Student: The target is rat cystatin-12: KFIEIDKNEEEFAMSMEHVLFHFNENQNDDFAYKFLRVRRSLRKKYTQKYLVDLEMGRTLCGKYDEDIDNCPLQEGPGEKKVRCTYIVETRVWVTEFTILNSTCVQT

The starting binder is an antibody Fv: VH: QVQLVQSGAEVKKPGASVKVSCKASGYTDTNYDINWVRQAPGQGLEWMGWIILKFGVADYAQKVQGRVTMTADTSTSTAYMDLRSLRSDDTAVYYCARSPKELFGMIMDVWGQGTTVTVSS VL: DIVMTQTPLSLSVTPGQPASISCKSSQSLLESYGVNDLYWYLQKPGQPPQLLIYEASNRFSGVPDRFSGSGSGTDFTLKISRVEAEDVGIYYCMQDLNGRITFGQGTKVEIK

Structure prediction before any mutation:
């Protein structure tokens, strides 16, 4: 049973950073994506499994550039946005993240 | 092209349950949410909850928490809303509406035709 | 829950004249990247609702340009520049900020 949680909770925030990193490592685009907004943030009751529902946008920076968070979004013809929903198991005490399920779609 | 077709009208007594179905046609994947929204006679819209079809994960409005269960059968592209312990103030038209993942937010772009549920003694 | 308050609740308009509907939220709907989680729907008589405006000011596909949305934070406005007979119905604002949706009470627009 998943319940809504505060998106600023430490374990959730770490899960968000991990799935963003995972997305950027695994997609074929040369440009890095950054968070636009978190739509839903849930945790399965009595577990460390998180539902992360987020929106990301393509930036002008490359995947390996520093400080992607401050990089401008591409607009106009270069605009690309993605909605992804993840189920992530997060074990903060060993800094271990497992993406159990995911779906992504370009918007 | 995409349509949501809901089950027919229901008449129920207080204390009973109702299960409304919402079947998607013209849509080939399950990468969307279904929201349930009801409207009592002469009243405004009231959101009841959503279900993520692909994961079977649901969340509910506080007012109906504990009385409602939302489920989905992805093999038939059908979502269900089961409302229990019915009261006369549950009399309403119940809509399903999809929120596709390719649109940002919880935009409800396609709505079912509505299912009238009447709760009377 | 975020409370959405619409004014007026009813509006009677001469055809061809403008109409304006206000929506106030109990919390800011402005996201950190500058977008507001505010939407407008129209429910025509005997029909389910249909989306008009998303993210406060963007017209959904197929919506005439006489409809426009504006506002930010907690105060939002839907304007119809020239009301037509087909615009009759009940207008609702909606928010989806935390994945938990609430609607305003609705504004009934009719032709006098």
């Amino acid at each position: 049973k998943f319940i809504e949680i505060d998106k600023n909770e430490e374990e959730f925030a770490m899960s968000m950073e991990h799935v963003l990193f995972h997305f950027n490592e695994n997609q074929n685009d040369d440009f890095a994506y950054k968070f636009l907004r978190v739509r839903r943030s849930l945790r399965k009751k009595y577990t460390q499994k998180y539902l992360v529902d987020l929106e990301m946008g393509r930036t002008l920076c490359g995947k390996y550039d520093e400080d992607i968070d401050n990089c401008p979004l591409q607009e106009g013809p270069g605009e690309k946005k993605v909605r992804c929903t993840y189920i992530v198991e997060t074990r903060v005490w060993v800094t271990e993240f497992t993406i159990l399920n995911s779906t992504c779609v370009q918007t | 092209q995409v349509q949501l077709v809901q089950s027919g009208a229901e008449v129920k007594k207080p204390g009973a349950s109702v299960k409304v179905s919402c079947k998607a046609s013209g849509y080939t994947d399950t990468n969307y949410d279904i929201n349930w929204v009801r409207q009592a006679p002469g009243q405004g819209l009231e959101w009841m909850g959503w279900i993520i079809l692909k994961f079977g994960v649901a969340d509910y409005a506080q007012k109906v928490q504990g009385r409602v269960t939302m489920t989905a059968d992805t093999s038939t592209s059908t979502a269900y809303m089961d409302l229990r312990s019915l009261r006369s103030d549950d009399t309403a038209v119940y809509y399903c509406a999809r929120s596709p993942k390719e649109l940002f937010g919880m935009i409800m772009d396609v709505w079912g035709q509505g299912t009238t549920v009447t709760v009377s003694s | 829950d975020i409370v959405m308050t619409q004014t007026p609740l009813s509006l009677s308009v001469t055809p061809g004249q403008p109409a304006s509907i206000s929506c106030k939220s109990s919390q800011s709907l402005l996201e950190s990247y500058g977008v507001n989680d505010l939407y407008w729907y129209l429910q025509k008589p005997g029909q389910p609702p249909q989306l008009l405006i998303y993210e406060a000011s963007n017209r959904f596909s197929g919506v005439p340009d006489r409809f426009s949305g504006s506002g930010s934070g907690t105060d939002f406005t839907l304007k119809i520049s020239r009301v037509e007979a087909e615009d009759v119905g009940i207008y609702y604002c909606m928010q989806d900020l935390n994945g938990r949706i609430t609607f305003g009470q609705g504004t009934k627009v009719e032709i006098k």

Where do they meet?

Tutor: Mostly on the target's strands. Its Arg37, Arg39 and Arg40 form a basic patch, met by heavy Asp33 and light Glu31, Asp37, Glu55 and Asp96. Target Thr85, Ile87 and Thr103 offer an uncharged surface to heavy CDR2, while heavy CDR3 lies around target Arg83. Numbering is sequential along each chain. Every structure and outcome here is a computed prediction, with no binding measured.

Student: What does the first step, heavy Ala58Thr/Lys101Phe/Leu103Pro/Phe104Tyr, do?

Tutor: It is predicted to bind more tightly and becomes the best design so far. Heavy Lys101 hydrogen-bonds to target Thr85 but sits near the like charges of Arg40 and Arg83; phenylalanine instead rests on target Thr103 and Val105. Heavy Pro103 takes over much of heavy Phe104's packing, against target Glu55, Lys81, Arg83 and Thr107, while heavy Tyr104 and Thr58 only graze the target. Relieving charge repulsion plausibly helps, but no single mutation can be credited.

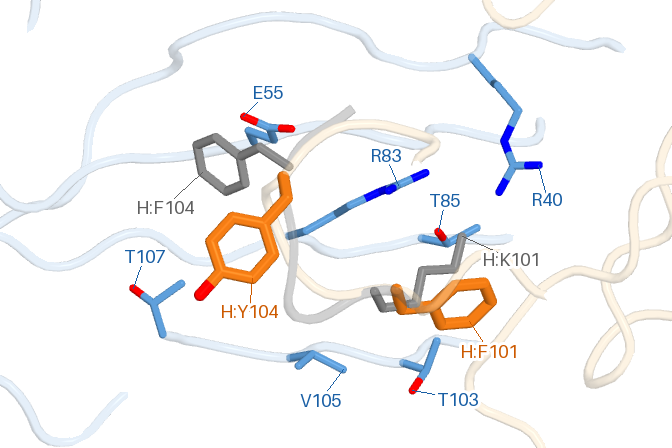
Heavy Lys101Phe/Phe104Tyr, with old side chains gray, new ones orange, and target residues including Arg83, Thr103 and Val105 blue. Each close-up shows one of several predicted models, with close polar atoms joined by dashes; a bond that most other predictions lack is treated as absent in the text.

Student: Building on that, what about heavy Met106Pro?

Tutor: Predicted binding is weaker, so methionine stays. In heavy CDR3 it lies against target Arg40, whereas proline finds no lasting contact. The backbone hydrogen bond from heavy Gly105 to target Arg83 also disappears, suggesting that proline disturbs the loop.

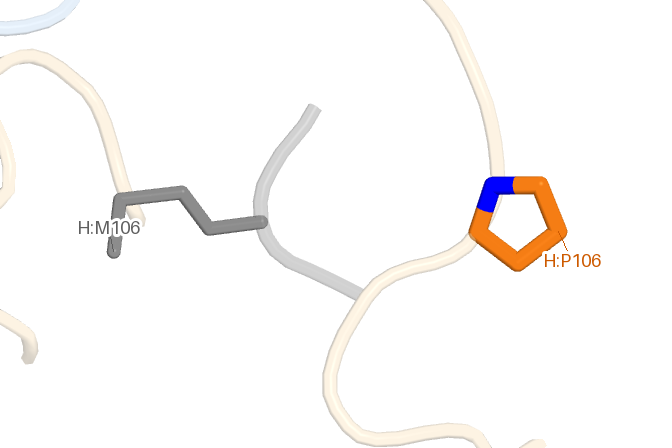
Heavy Met106Pro, with the old binder overlaid on the new pose and no target residue near enough to draw.

Student: And heavy Lys54Thr, in CDR2?

Tutor: That design is predicted to bind far more weakly and is dropped. Lysine packs against target Thr103 and hydrogen-bonds to the backbone of target Ser102. Threonine does neither, probably because it is too short to reach.

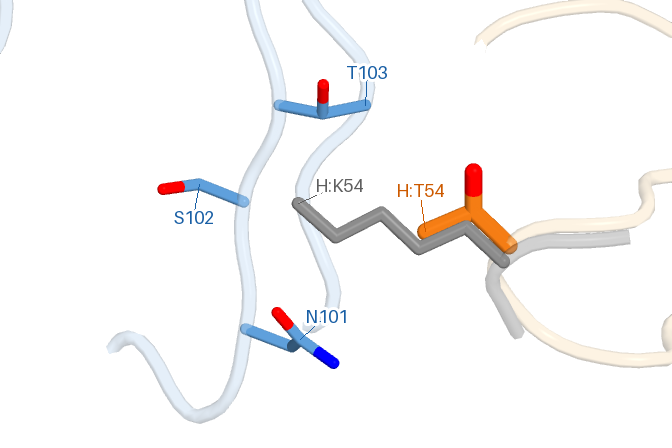
Heavy Lys54Thr beside target Asn101, Ser102 and Thr103.

Student: How does heavy Glu102Leu fare?

Tutor: Predicted binding is about the same, and glutamate is kept. This CDR3 position trades packing against target Val105 for a backbone hydrogen bond to target Arg83. Its negative charge seems dispensable.

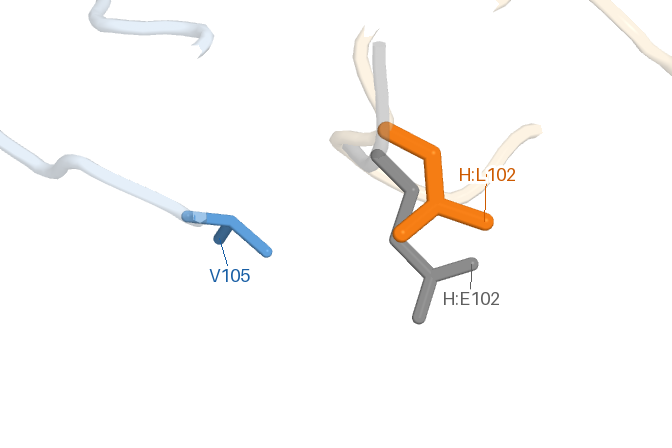
Heavy Glu102Leu beside target Val105.

Student: What happens with heavy Phe101Tyr/Pro103Leu and light Glu31Lys/Asp37Ser?

Tutor: Binding is predicted to be much weaker, so none is kept. The binder cannot be placed reliably, leaving its new contacts unknown. Beforehand, light Glu31 touches target Arg37, and light Asp37 forms salt bridges with target Arg37 and Arg39. Removing acids and adding a lysine there could well hurt, though the altered heavy CDR3 packing residues may contribute.

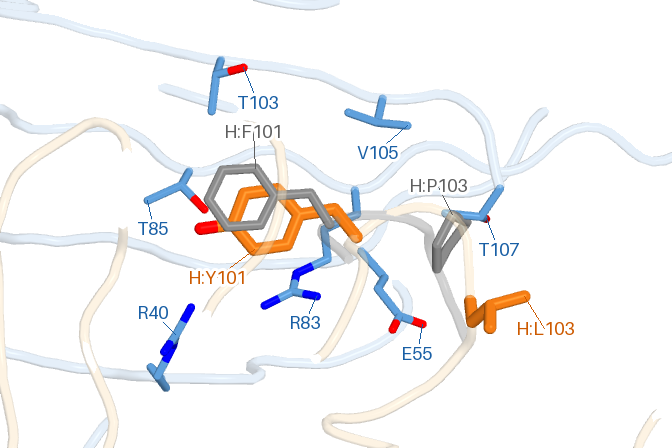
Heavy Phe101Tyr/Pro103Leu with target residues including Arg83, Thr103 and Val105.

Student: What about heavy Val57Ile/Pro100Ile/Met106Pro with light Asn98Gly?

Tutor: Predicted binding hardly changes, and the best design so far stands. Heavy Ile57 covers target Phe2 and Leu51 just as valine does, while heavy position 100 and light position 98 remain peripheral. Heavy Pro106 again loses target Arg40. Since that mutation is unfavorable alone, the others may compensate, but the contacts do not show how.

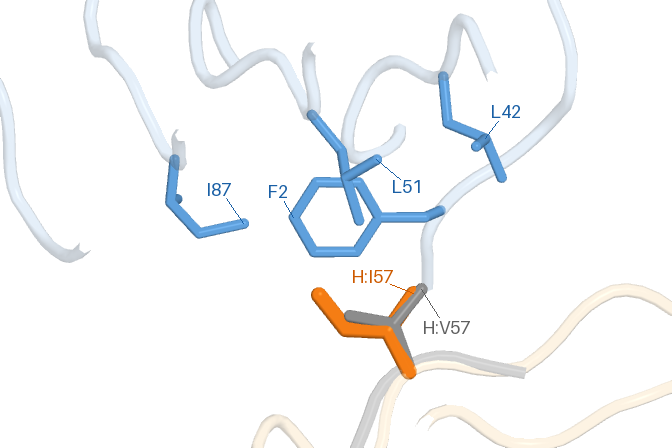
Heavy Val57Ile among target Phe2, Leu42, Leu51 and Ile87.

Student: And heavy Phe55Tyr/Pro103Val/Tyr104Arg with light Asn98Gly?

Tutor: This combination is predicted to bind more weakly and is set aside. Heavy Tyr55 gains hydrogen bonds to target Asn101 and Thr103 but packs less widely. Heavy Val103 only brushes the surface that proline covers, and heavy Arg104 brings positive charge near target Arg37 and Lys81. Any of these could cost something; light Gly98 stays at the fringe.

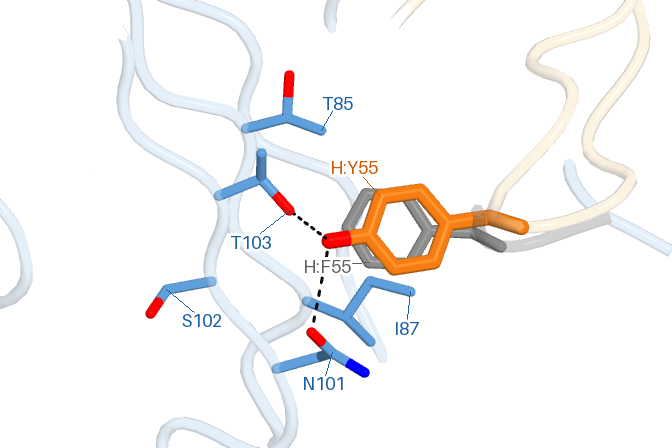
Heavy Phe55Tyr with target Thr85, Ile87, Asn101, Ser102 and Thr103.

Student: What does heavy Asp33Gln do?

Tutor: It weakens predicted binding greatly, so aspartate stays. This CDR1 residue forms a salt bridge with target Arg40, and with neutral glutamine no dependable binding arrangement emerges. As the only mutation in this step, it suggests that the charge pair anchors the interface.

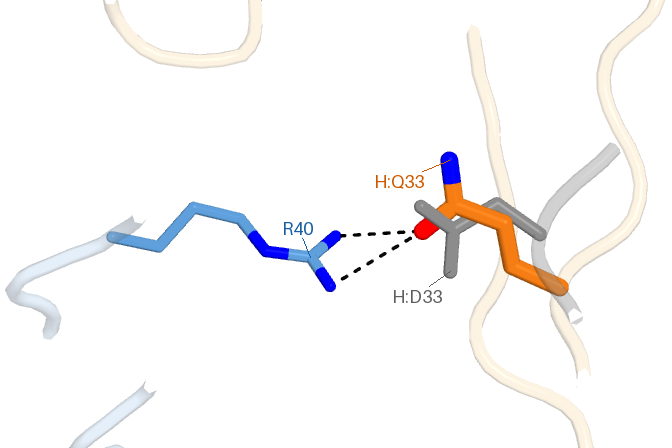
Heavy Asp33Gln with target Arg40.

Student: How about heavy Asp33Glu/Ile52Phe/Pro103Val with light Tyr33Phe?

Tutor: The result is predicted to bind far more weakly and is discarded. Its placement is too uncertain to read contacts from. Heavy Asp33 and Ile52 normally meet target Arg40, and glutamate keeps the charge but changes the reach. Heavy Pro103's packing is also at stake, and light Phe33 lacks the hydroxyl with which tyrosine can hydrogen-bond to target Arg37 and Glu55. This step cannot separate those effects.

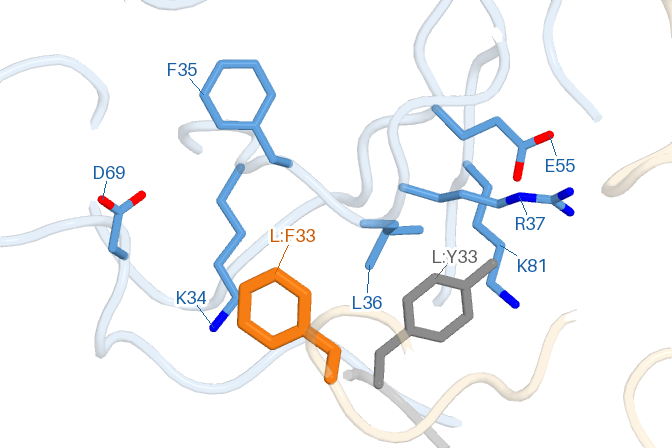
Light Tyr33Phe with target residues including Leu36, Arg37 and Glu55.

Student: What does heavy Phe55Tyr do alone?

Tutor: Weaker binding is predicted, and phenylalanine remains. Tyrosine again hydrogen-bonds to target Asn101 and Thr103, but stops packing against Ser102 and Thr103, and heavy Asn31 loses its own hydrogen bond to target Thr103. The added hydroxyl seems to displace more than it contributes.

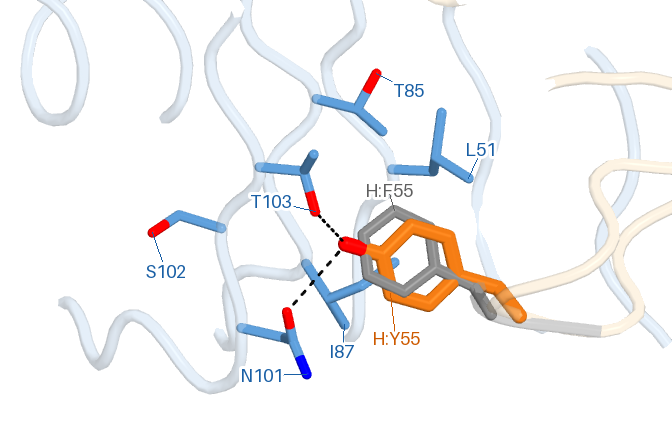
Heavy Phe55Tyr with target residues including Ile87, Asn101 and Thr103.

Student: And heavy Phe101Thr/Glu102Tyr/Met106Glu with light Gly99Gln?

Tutor: Predicted binding falls sharply, so these are left behind. Some new contacts look attractive: heavy Glu106 forms salt bridges with target Arg40 and Arg83, and light Gln99 hydrogen-bonds to target Ser41, replacing glycine's backbone bond to target Arg39. However, heavy Thr101 loses target Thr103, heavy Tyr102 only skims target Val105, and heavy Asp33 ends up near the like charge of target Asp53. The gains apparently cannot offset such costs.

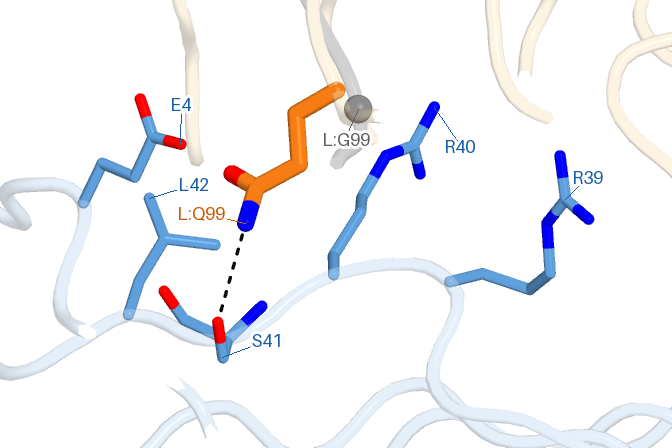
Light Gly99Gln with target Glu4, Arg39, Arg40, Ser41 and Leu42.

Student: What comes of heavy Asn31Thr/Val57Phe/Met106Trp with light Val35Trp?

Tutor: It is predicted to bind much more weakly and is not kept. No trustworthy pose results. The original heavy residues engage target Thr103, Phe2, Leu51 and Arg40, while light Val35 just reaches target Arg37. Bulky rings may crowd these places, but that is conjecture.

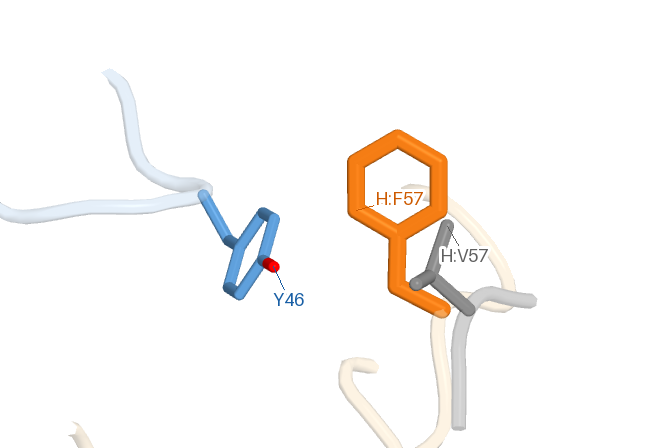
Heavy Val57Phe with target Tyr46, the old binder overlaid on the new pose.

Student: What about heavy Met106Tyr?

Tutor: Binding is predicted to weaken, so methionine stays again. Tyrosine makes only glancing contact with target Arg39, Arg40 and Arg83, and heavy Gly105 loses its backbone bond to target Arg83, as with proline. A flexible side chain may fit against target Arg40 more easily than a ring.

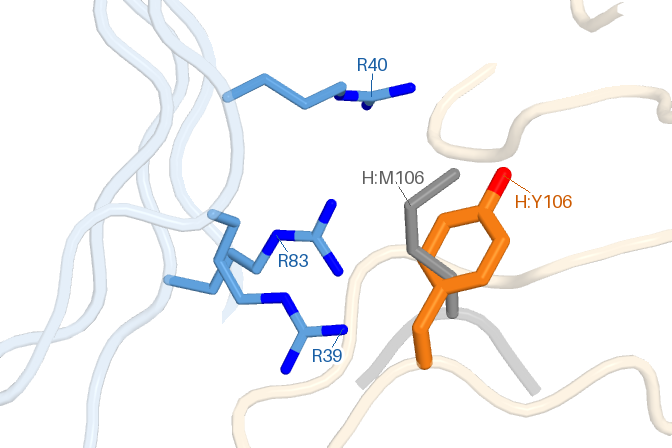
Heavy Met106Tyr near target Arg39, Arg40 and Arg83.

Student: And heavy Ile52Phe alone?

Tutor: This one is predicted to bind more tightly and becomes the best design so far. Isoleucine leans on target Arg40, whereas phenylalanine covers target Thr85 and Thr103. Heavy Phe101 also gains contact with target Arg83, Cys84 and Thr85. Broader packing seems to outweigh losses such as heavy Lys54's bond to target Ser102. The earlier combination containing this mutation shows how a group can mask a useful change.

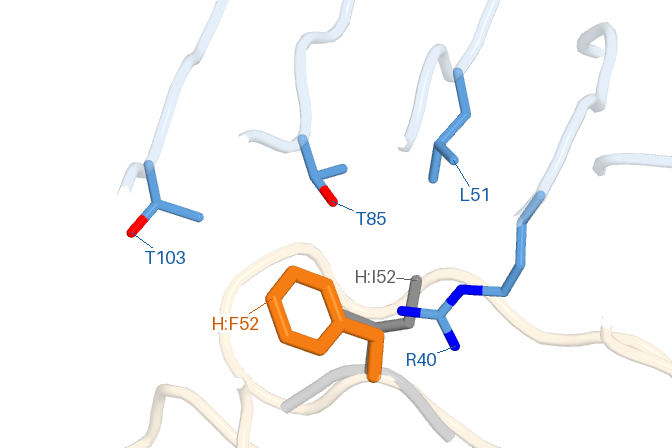
Heavy Ile52Phe with target Arg40, Leu51, Thr85 and Thr103.

Student: What does light Leu30Val do on that background?

Tutor: Predicted binding is slightly tighter, and the mutation is kept. Neither residue at this CDR1 position holds a contact with the target. Nearby, light Tyr33 gains packing with target Leu73 and loses its hydrogen bond to target Glu55, while light Glu31 loses a salt bridge to target Arg37. These shifts do not clearly explain the small gain.

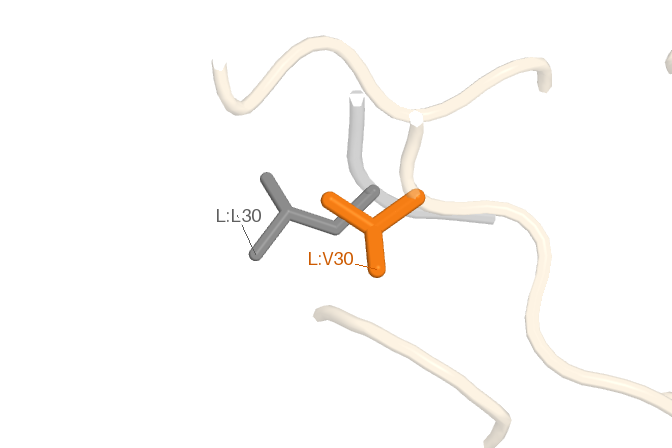
Light Leu30Val, with no target residue near enough to draw.

Student: Which design comes out best overall?

Tutor: The one carrying heavy Ile52Phe/Ala58Thr/Lys101Phe/Leu103Pro/Phe104Tyr and light Leu30Val. It is predicted to bind far more tightly than the start, with a confidently modelled interface.

Its sequence is: VH: QVQLVQSGAEVKKPGASVKVSCKASGYTDTNYDINWVRQAPGQGLEWMGWIFLKFGVTDYAQKVQGRVTMTADTSTSTAYMDLRSLRSDDTAVYYCARSPFEPYGMIMDVWGQGTTVTVSS VL: DIVMTQTPLSLSVTPGQPASISCKSSQSLVESYGVNDLYWYLQKPGQPPQLLIYEASNRFSGVPDRFSGSGSGTDFTLKISRVEAEDVGIYYCMQDLNGRITFGQGTKVEIK

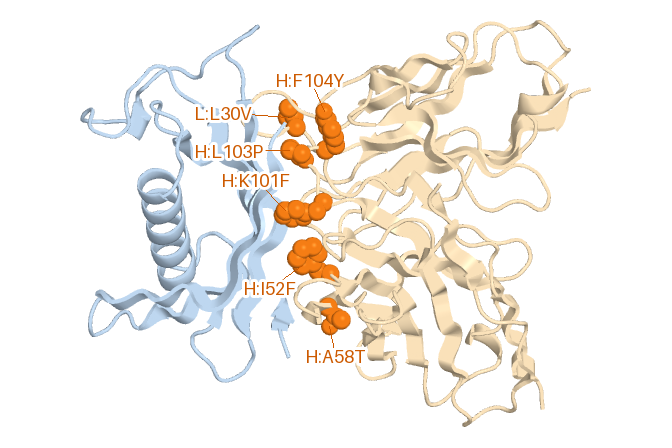
The whole final complex, with the target pale blue, the binder pale orange and side chains differing from the start as orange spheres.

Student: So what does this target want from a binder?

Tutor: The predictions favor acids facing its arginines and phenylalanines on its uncharged strand surface. Heavy Asp33 pairs with target Arg40, and light Asp37 and Asp96 serve the patch at target Arg37 and Arg39, though only heavy Asp33 is tested alone. Heavy Phe52, Phe55 and Phe101 cover the area around target Thr85 and Thr103. Around them, the favored design has long heavy Lys54 reaching target Thr103, compact heavy Pro103 against target Lys81 and Arg83, and flexible heavy Met106 on target Arg40.

The predictions disfavor neutralizing heavy Asp33, shortening heavy Lys54, adding a hydroxyl to heavy Phe55, or replacing heavy Met106 alone with proline or tyrosine. Less directly, they argue against positive charges near the target's basic residues, and against gaining polar contacts at the expense of existing packing.